The target is a helix-turn-helix domain-containing protein from Bacteroidales.

Target sequence: MNNNKKQSEREILEEILQTLTEQKKTLEMIVPNPLRIYNNKEIMELLGVKDKYLKKLRDNGYLGFSREGDKYWYTQKDVDCFLHSFHYEPFNSDKN

Starting binder: SVEAAEIRLAMLEYRLDQVADSPEFQRLVRRYERRRNGEPPIEEDLEDDDDVARELRRFKRRFQRIIARINEAARELIRARRRAAQQ

Structure prediction before any mutation:
């Protein structure tokens, strides 16, 4: 039997791209509103903080996170809860 | 829990997207698009087709491994939802 694994580079790439497209469609059916997650680099950019301060936020319990080994991940809920913890209502509303 | 399963699935999808958007893979996609569109090759396109096919097979295996984990996480999510609905 001749080896049908002798696909051209074009055929292999087209198969990969179709597989990725089908996977995305399947996931959209299962999770139509996927969670927005952030890694450390993204969260530092979003909050305008550097790595050392981000570590303080995690260690002191101000910012929720998920951890896998030495990698940290943050959900939109984690961000929102953090911002609400430091919200200050306006003190002054000058009226006529 | 449903939330834990959703986070796991989101992390795996993020990882899949990182590989798909990687410069190394995107170079191969642009090479393919130039050839398909009849555009002139650039110097990067001159590598041997067998070497490109080998590189693409490595990417295919990497994508397949991540997708397998995604499919497992998706099944766990469906089970978690069923359990939550039966409480």
């Amino acid at each position: 039997m001749n080896n049908n694994k002798k696909q051209s580079e074009r055929e292999i790439l087209e198969e990969i791209l179709q597989t990725l497209t089908e996977q995305k469609k399947t996931l959209e059916m299962i999770v139509p509103n996927p969670l927005r997650i952030y890694n450390n680099k993204e969260i530092m950019e979003l909050l305008g903080v550097k790595d050392k301060y981000l570590k303080k936020l995690r260690d002191n319990g101000y910012l929720g996170f998920s951890r896998e080994g030495d990698k940290y991940w943050y959900t939109q809920k984690d961000v929102d809860c953090f911002l609400h913890s430091f919200h200050y209502e306006p003190f002054n509303s000058d009226k006529n | 829990s449903v939330e834990a399963a959703e986070i796991r699935l989101a992390m795996l999808e993020y990882r899949l997207d990182q590989v798909a958007d990687s410069p190394e893979f995107q170079r191969l996609v642009r090479r393919y698009e130039r050839r398909r569109n009849g555009e002139p090759p650039i110097e990067e396109d001159l590598e041997d087709d067998d070497d490109v096919a080998r590189e693409l097979r490595r990417f295919k295996r990497r994508f397949q491994r991540i997708i397998a984990r995604i499919n497992e996480a998706a099944r766990e999510l469906i089970r978690a939802r069923r359990r939550a609905a039966q409480q």

Every structure and every effect on binding described here comes from computation, not experiment.

## Positions 3 and 9

The first mutant changes E to Y at position 3 and L to P at position 9, in binder helix 1. E3 grazes target K77, and L9 packs against target L27. With both applied, predicted binding stays flat, so the starting binder remains the working design. Y3 gains contacts with target L35, K77 and T75, but P9 nearly loses L27 and neighboring contacts loosen, so gains and losses may cancel.

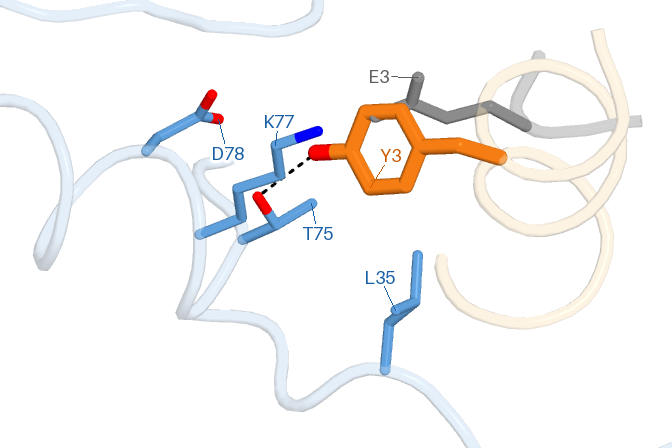
E to Y at position 3 near target L35, T75 and K77, with the old side chain gray, the new one orange and target residues blue. The close-ups each come from a single predicted structure, whose polar contacts are dashed; the text goes by what most predictions agree on, which may be fewer bonds.

## Position 57

R to E at position 57, in helix 3, replaces a residue resting on target I12. The computed result is equivalent, and R stays. E57 rests there too, suggesting that charge matters little to this contact.

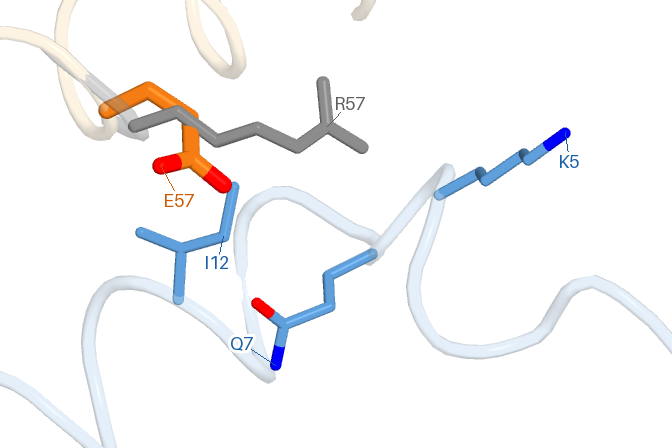
R to E at position 57, with target K5, Q7 and I12.

## Positions 25 and 70

This mutant combines F to M at position 25, in helix 2, with I to Q at position 70, in helix 3. F25 packs against target L13, I16 and L17, and I70 against L27. Predicted binding improves, and both mutations enter the working design. M25 only brushes L13 and I16, while Q70 keeps L27 and hydrogen-bonds to target Q23. An amide suits that mixed polar and nonpolar patch, though neither mutation is tested alone.

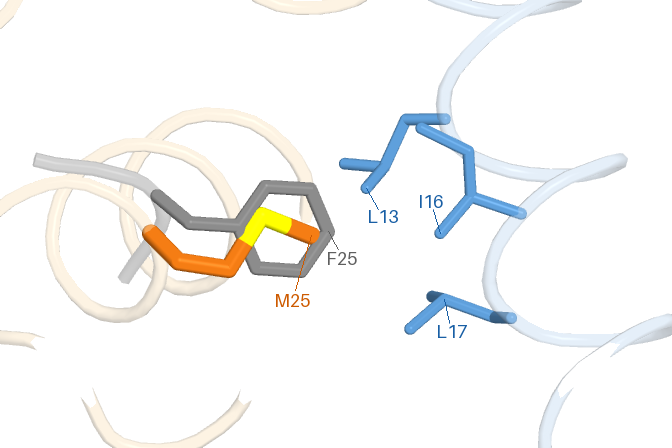
F to M at position 25, with target L13, I16 and L17.

## Positions 56 and 60

Helix 3 takes L to H at position 56 and K to T at position 60. L56 touches target E9, I12, L13 and I16, while K60 lies against I16 and forms a salt bridge with E15. Versus the working design, the mutant is predicted to bind worse and is dropped. H56 keeps only E9 and I12, and T60 hardly reaches the target. Uncovering the hydrophobic patch and losing the bridge could each contribute.

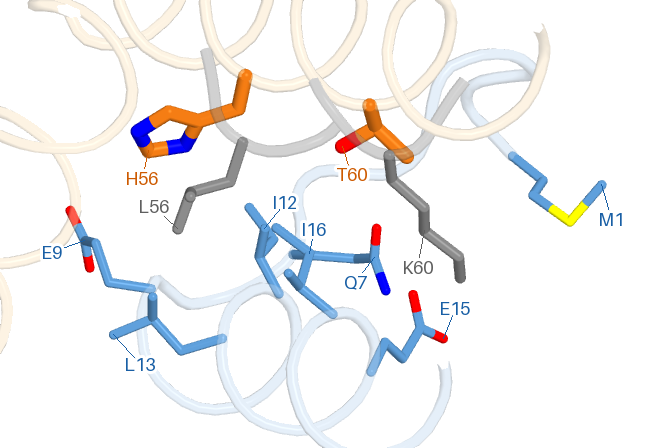
L to H at position 56 and K to T at position 60, with target E9, I12, L13, E15 and I16.

## Position 49

D to P at position 49, in helix 3, removes an acid lying against the like-charged target E9. If this is applied, modelled binding holds level, so D stays. P49 scarcely touches E9, and the repulsion it removes seems to cost little.

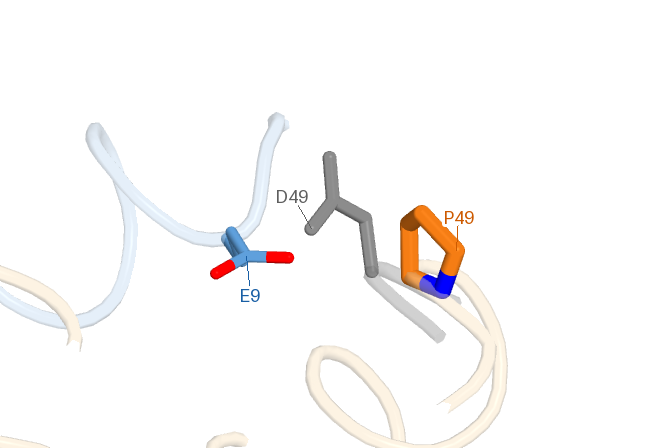
D to P at position 49, with target E9.

## Position 28

L to K at position 28, in helix 2, replaces a marginal contact with target L13. The prediction matches the working design, which keeps L. K28 is just as peripheral, probably explaining the tolerance.

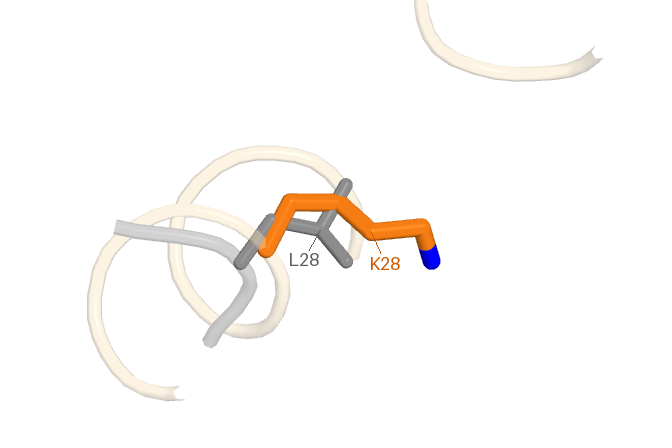
L to K at position 28, with no target residue close enough to draw.

## Positions 15 and 69

The mutations are R to K at position 15 and R to Y at position 69. R15, in helix 1, has no stable contact at this stage, while R69, in helix 3, pairs with target E68. Predicted binding is unaffected, and neither is kept. Neither new residue engages the target steadily, so that salt bridge appears dispensable.

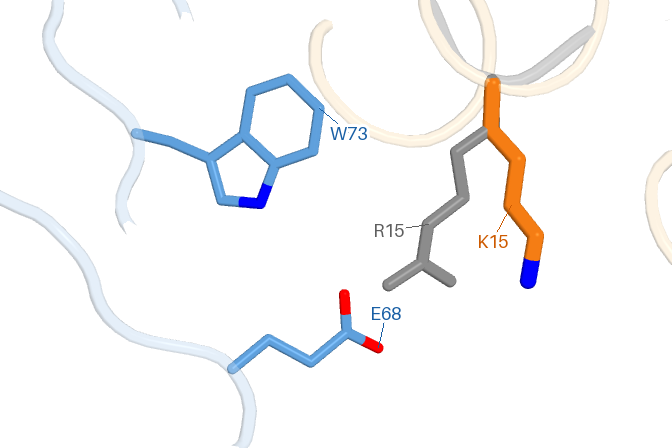
R to K at position 15, with target E68 and W73.

## Positions 6 and 14

Helix 1 takes E to Q at position 6 and Y to H at position 14. E6 touches target L35, while Y14 packs against I37, E42 and W73 and hydrogen-bonds to N39 and E42. The mutant is expected to bind as well as the working design and is not adopted. Q6 retains L35, and H14 keeps everything but the N39 bond, suggesting that another polar ring can serve.

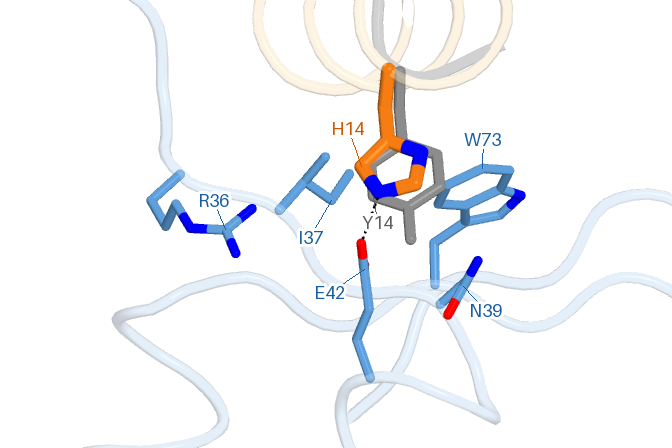
Y to H at position 14, with target I37, N39, E42 and W73.

## Positions 31 and 52

R to K at position 31, in helix 2, accompanies V to T at position 52, in helix 3. R31 forms a salt bridge with target E9, and V52 packs against it. With both applied, computed binding stays flat, and neither is retained. Both contacts survive, as fits substitutions that preserve charge and shape respectively.

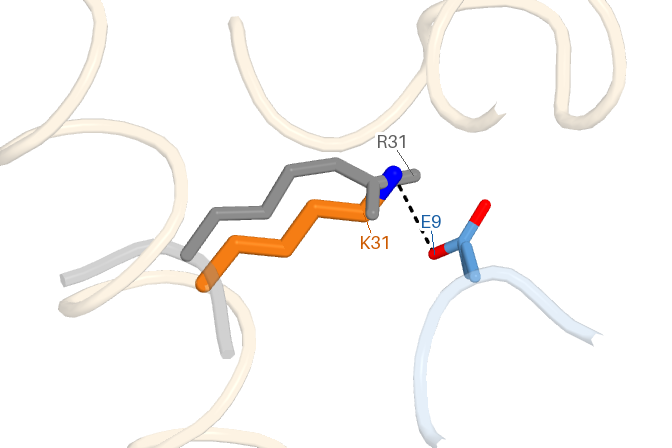
R to K at position 31, with target E9.

## Positions 53 and 74

Helix 3 takes A to V at position 53 and A to L at position 74. A53 touches target E9, and A74 grazes L27 and I30. The predicted outcome is a tie, so both alanines stay. V53 adds target I12 and L74 packs against L27 and I30, but contacts lost elsewhere, including binder L56 with target I16, may offset this.

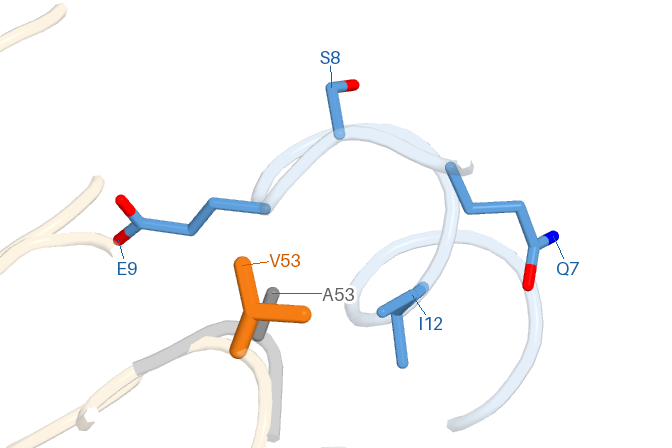
A to V at position 53, with target E9 and I12.

## Positions 31 and 49

R to T at position 31 is paired with D to P at position 49, replacing the base and the acid beside target E9. Modelled binding is unaffected, and neither carries forward. T31 loses the salt bridge and P49 makes little contact. Since P49 alone is also neutral, the bridge seems optional.

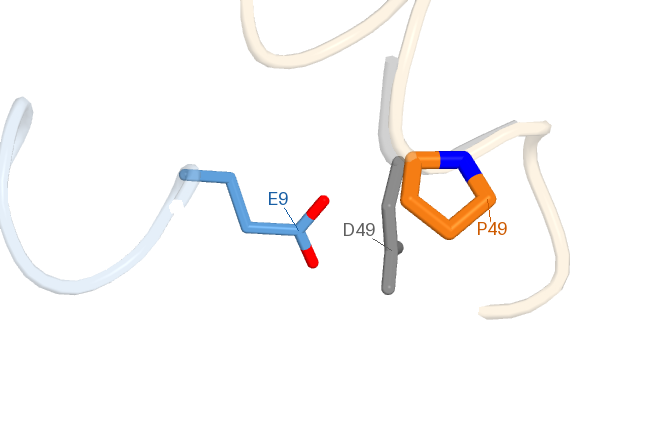
D to P at position 49, with target E9.

## Position 49 again

D to N at position 49 neutralizes the acid touching target E9. The mutant is predicted to bind as well as the working design, which keeps D. N49 only skims E9, again suggesting that this repulsion matters little.

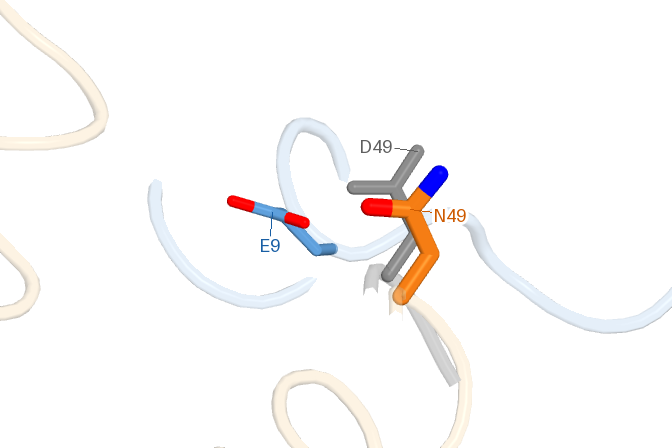
D to N at position 49, with target E9.

## Position 11

M to I at position 11, in helix 1, alters a residue packed against target I37, E68 and W73. If this is applied, predicted binding goes up, and I11 joins the working design. It keeps the same partners, and binder R15 now packs on W73. The stiffer, branched side chain may fit the target's hydrophobic surface more snugly.

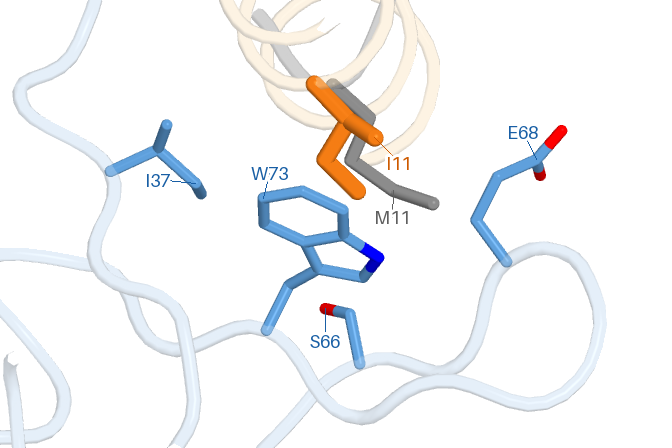
M to I at position 11, with target I37, E68 and W73.

## Positions 12 and 71

The mutations are L to Q at position 12, in helix 1, and N to K at position 71, in helix 3. L12 has no lasting target contact, and N71 hydrogen-bonds to target Q23. The computed result is worse, and both are discarded. Q12 gains a hydrogen bond to target E68, while K71 merely packs against Q23. Losing the amide pairing may be the cost, though other contacts shift too.

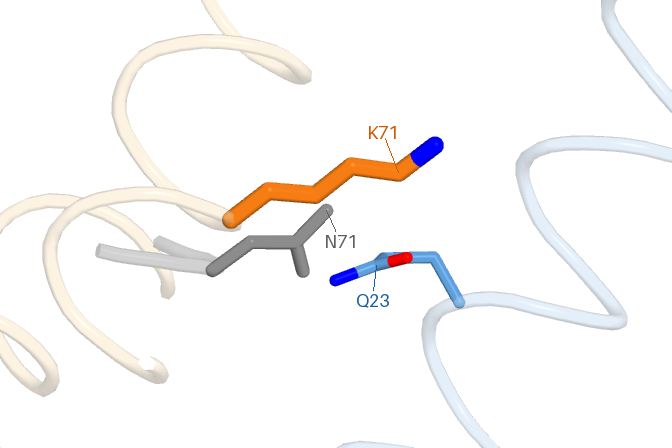
N to K at position 71, with target Q23.

## Positions 16 and 49

L to N at position 16, in helix 1, accompanies D to E at position 49. L16 packs against target L20, and D49 lies by E9. Predicted binding improves, and the working design takes both. N16 barely reaches L20 and E49 remains near the like charge, so their own contacts do not explain the gain. Binder L9 and E13 regain target L27, hinting at a small repositioning.

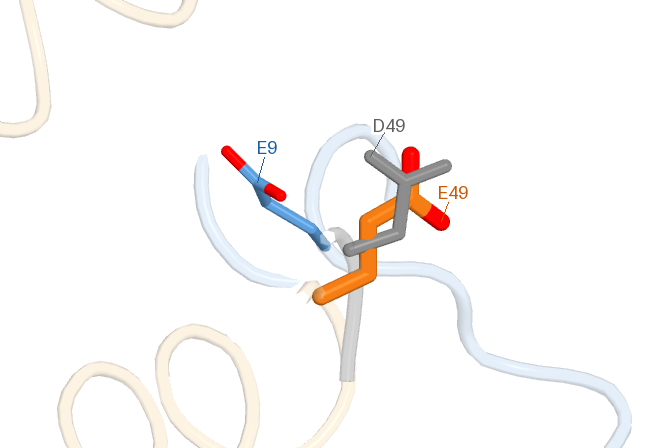
D to E at position 49, with target E9.

## Position 57 again

R to H at position 57 revisits the contact with target I12. Versus the working design, the mutant is expected to bind equally well, so R stays. H57 keeps the contact, which apparently accepts varied side chains.

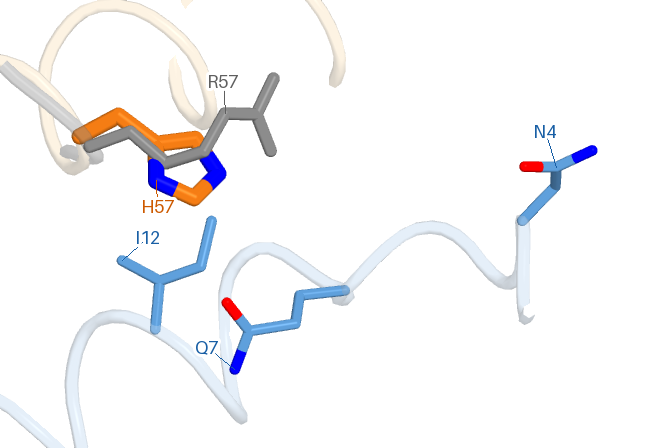
R to H at position 57, with target N4, Q7 and I12.

## Positions 9 and 77

This mutant has L to F at position 9 and L to A at position 77. L9 packs against target L27, and L77, in helix 3, brushes I30 and V31. With both applied, predicted binding drops sharply, and the pair is rejected. No reliable bound arrangement emerges, so new contacts are unknown. The ring might crowd the interface, or alanine might weaken the binder's own packing.

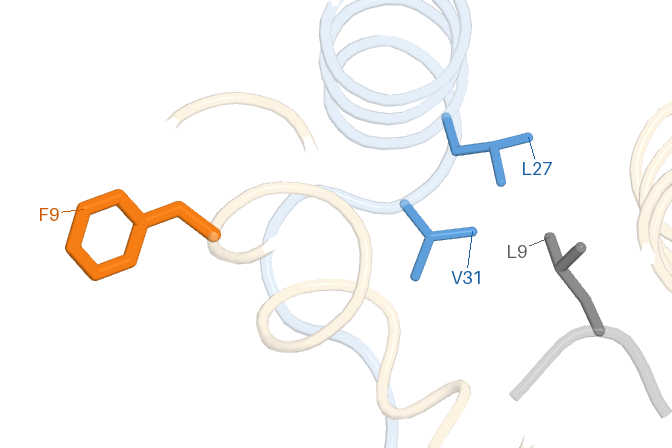
L to F at position 9, overlaid on the earlier design's pose, with target L27 and V31.

## Position 11 again

I to R at position 11 replaces a residue now packed against target I37 and W73. The prediction is far worse, so I stays. R11 keeps W73 and forms a salt bridge with target E68, but loses I37, while binder R69 loses its own bridge to E68. An ion pair seems a poor substitute for hydrophobic packing here.

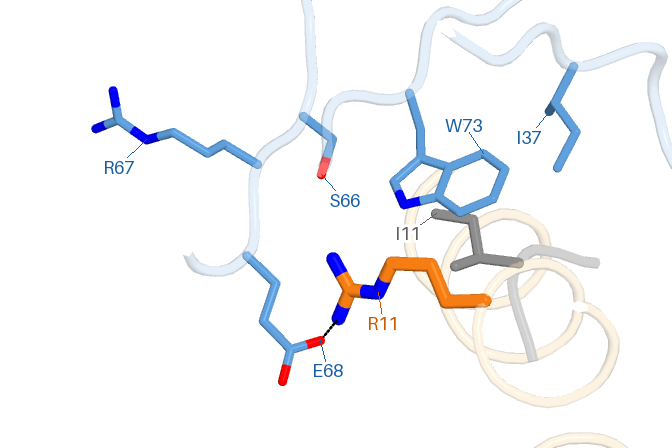
I to R at position 11, with target I37, E68 and W73.

## Positions 14 and 18

Helix 1 takes Y to F at position 14 and Q to L at position 18. Y14 packs against target I37 and W73 and hydrogen-bonds to N39 and E42, while Q18 grazes N39. Predicted binding suffers severely, and neither is kept. The complex cannot be modelled with confidence. F lacks the hydrogen-bonding ability shared by Y and the tolerated H, a plausible cause, although L18 could also be responsible.

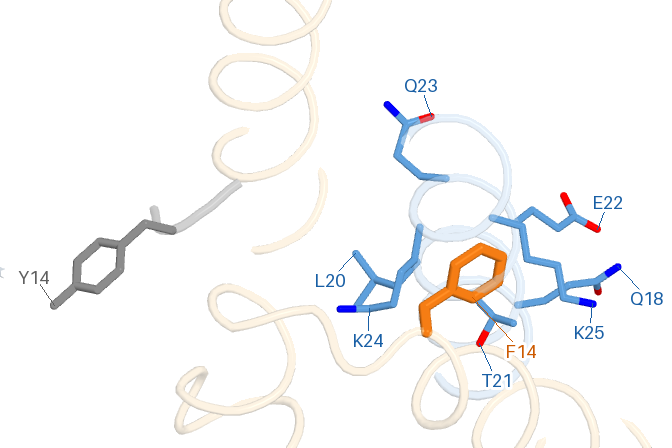
Y to F at position 14, overlaid on the earlier design's pose, with target L20, Q23, K24 and nearby residues.

## What the predictions favor

The best design carries M to I at position 11, L to N at 16, F to M at 25, D to E at 49 and I to Q at 70. It is predicted to bind far better than the starting binder, with a confidently modelled interface.

Final binder: SVEAAEIRLAILEYRNDQVADSPEMQRLVRRYERRRNGEPPIEEDLEDEDDVARELRRFKRRFQRIIARQNEAARELIRARRRAAQQ

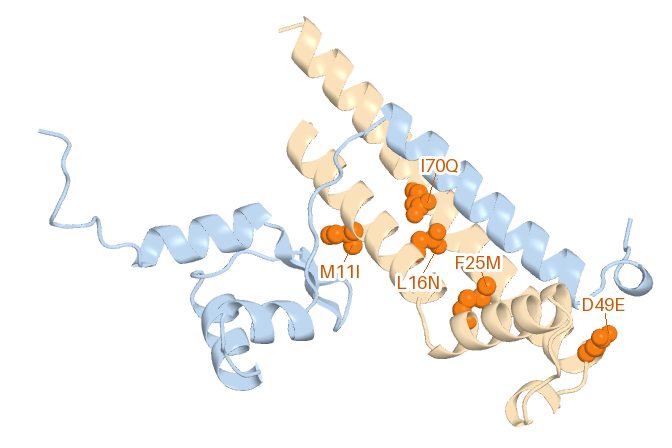
The final complex, with the target pale blue, the binder pale orange and side chains that differ from the start as orange spheres.

The predictions favor a branched hydrophobic residue at binder position 11, against target I37 and W73, and a hydrogen-bonding ring at 14, toward target E42. Along the target's helical face, they favor L56 over the I12, L13 and I16 patch, K60 reaching E15, and amides at 70 and 71 facing Q23, though the evidence for these comes from paired mutations.

Binder positions 28 and 57 are permissive, and neither adding bulk at 53 and 74 nor removing the charge at 49 brings a predicted gain. The salt bridges from 31 and 69 appear optional. Avoid arginine at 11, and treat F9 with A77, F14 with L18, H56 with T60, and Q12 with K71 as unfavorable pairs whose individual effects remain unresolved.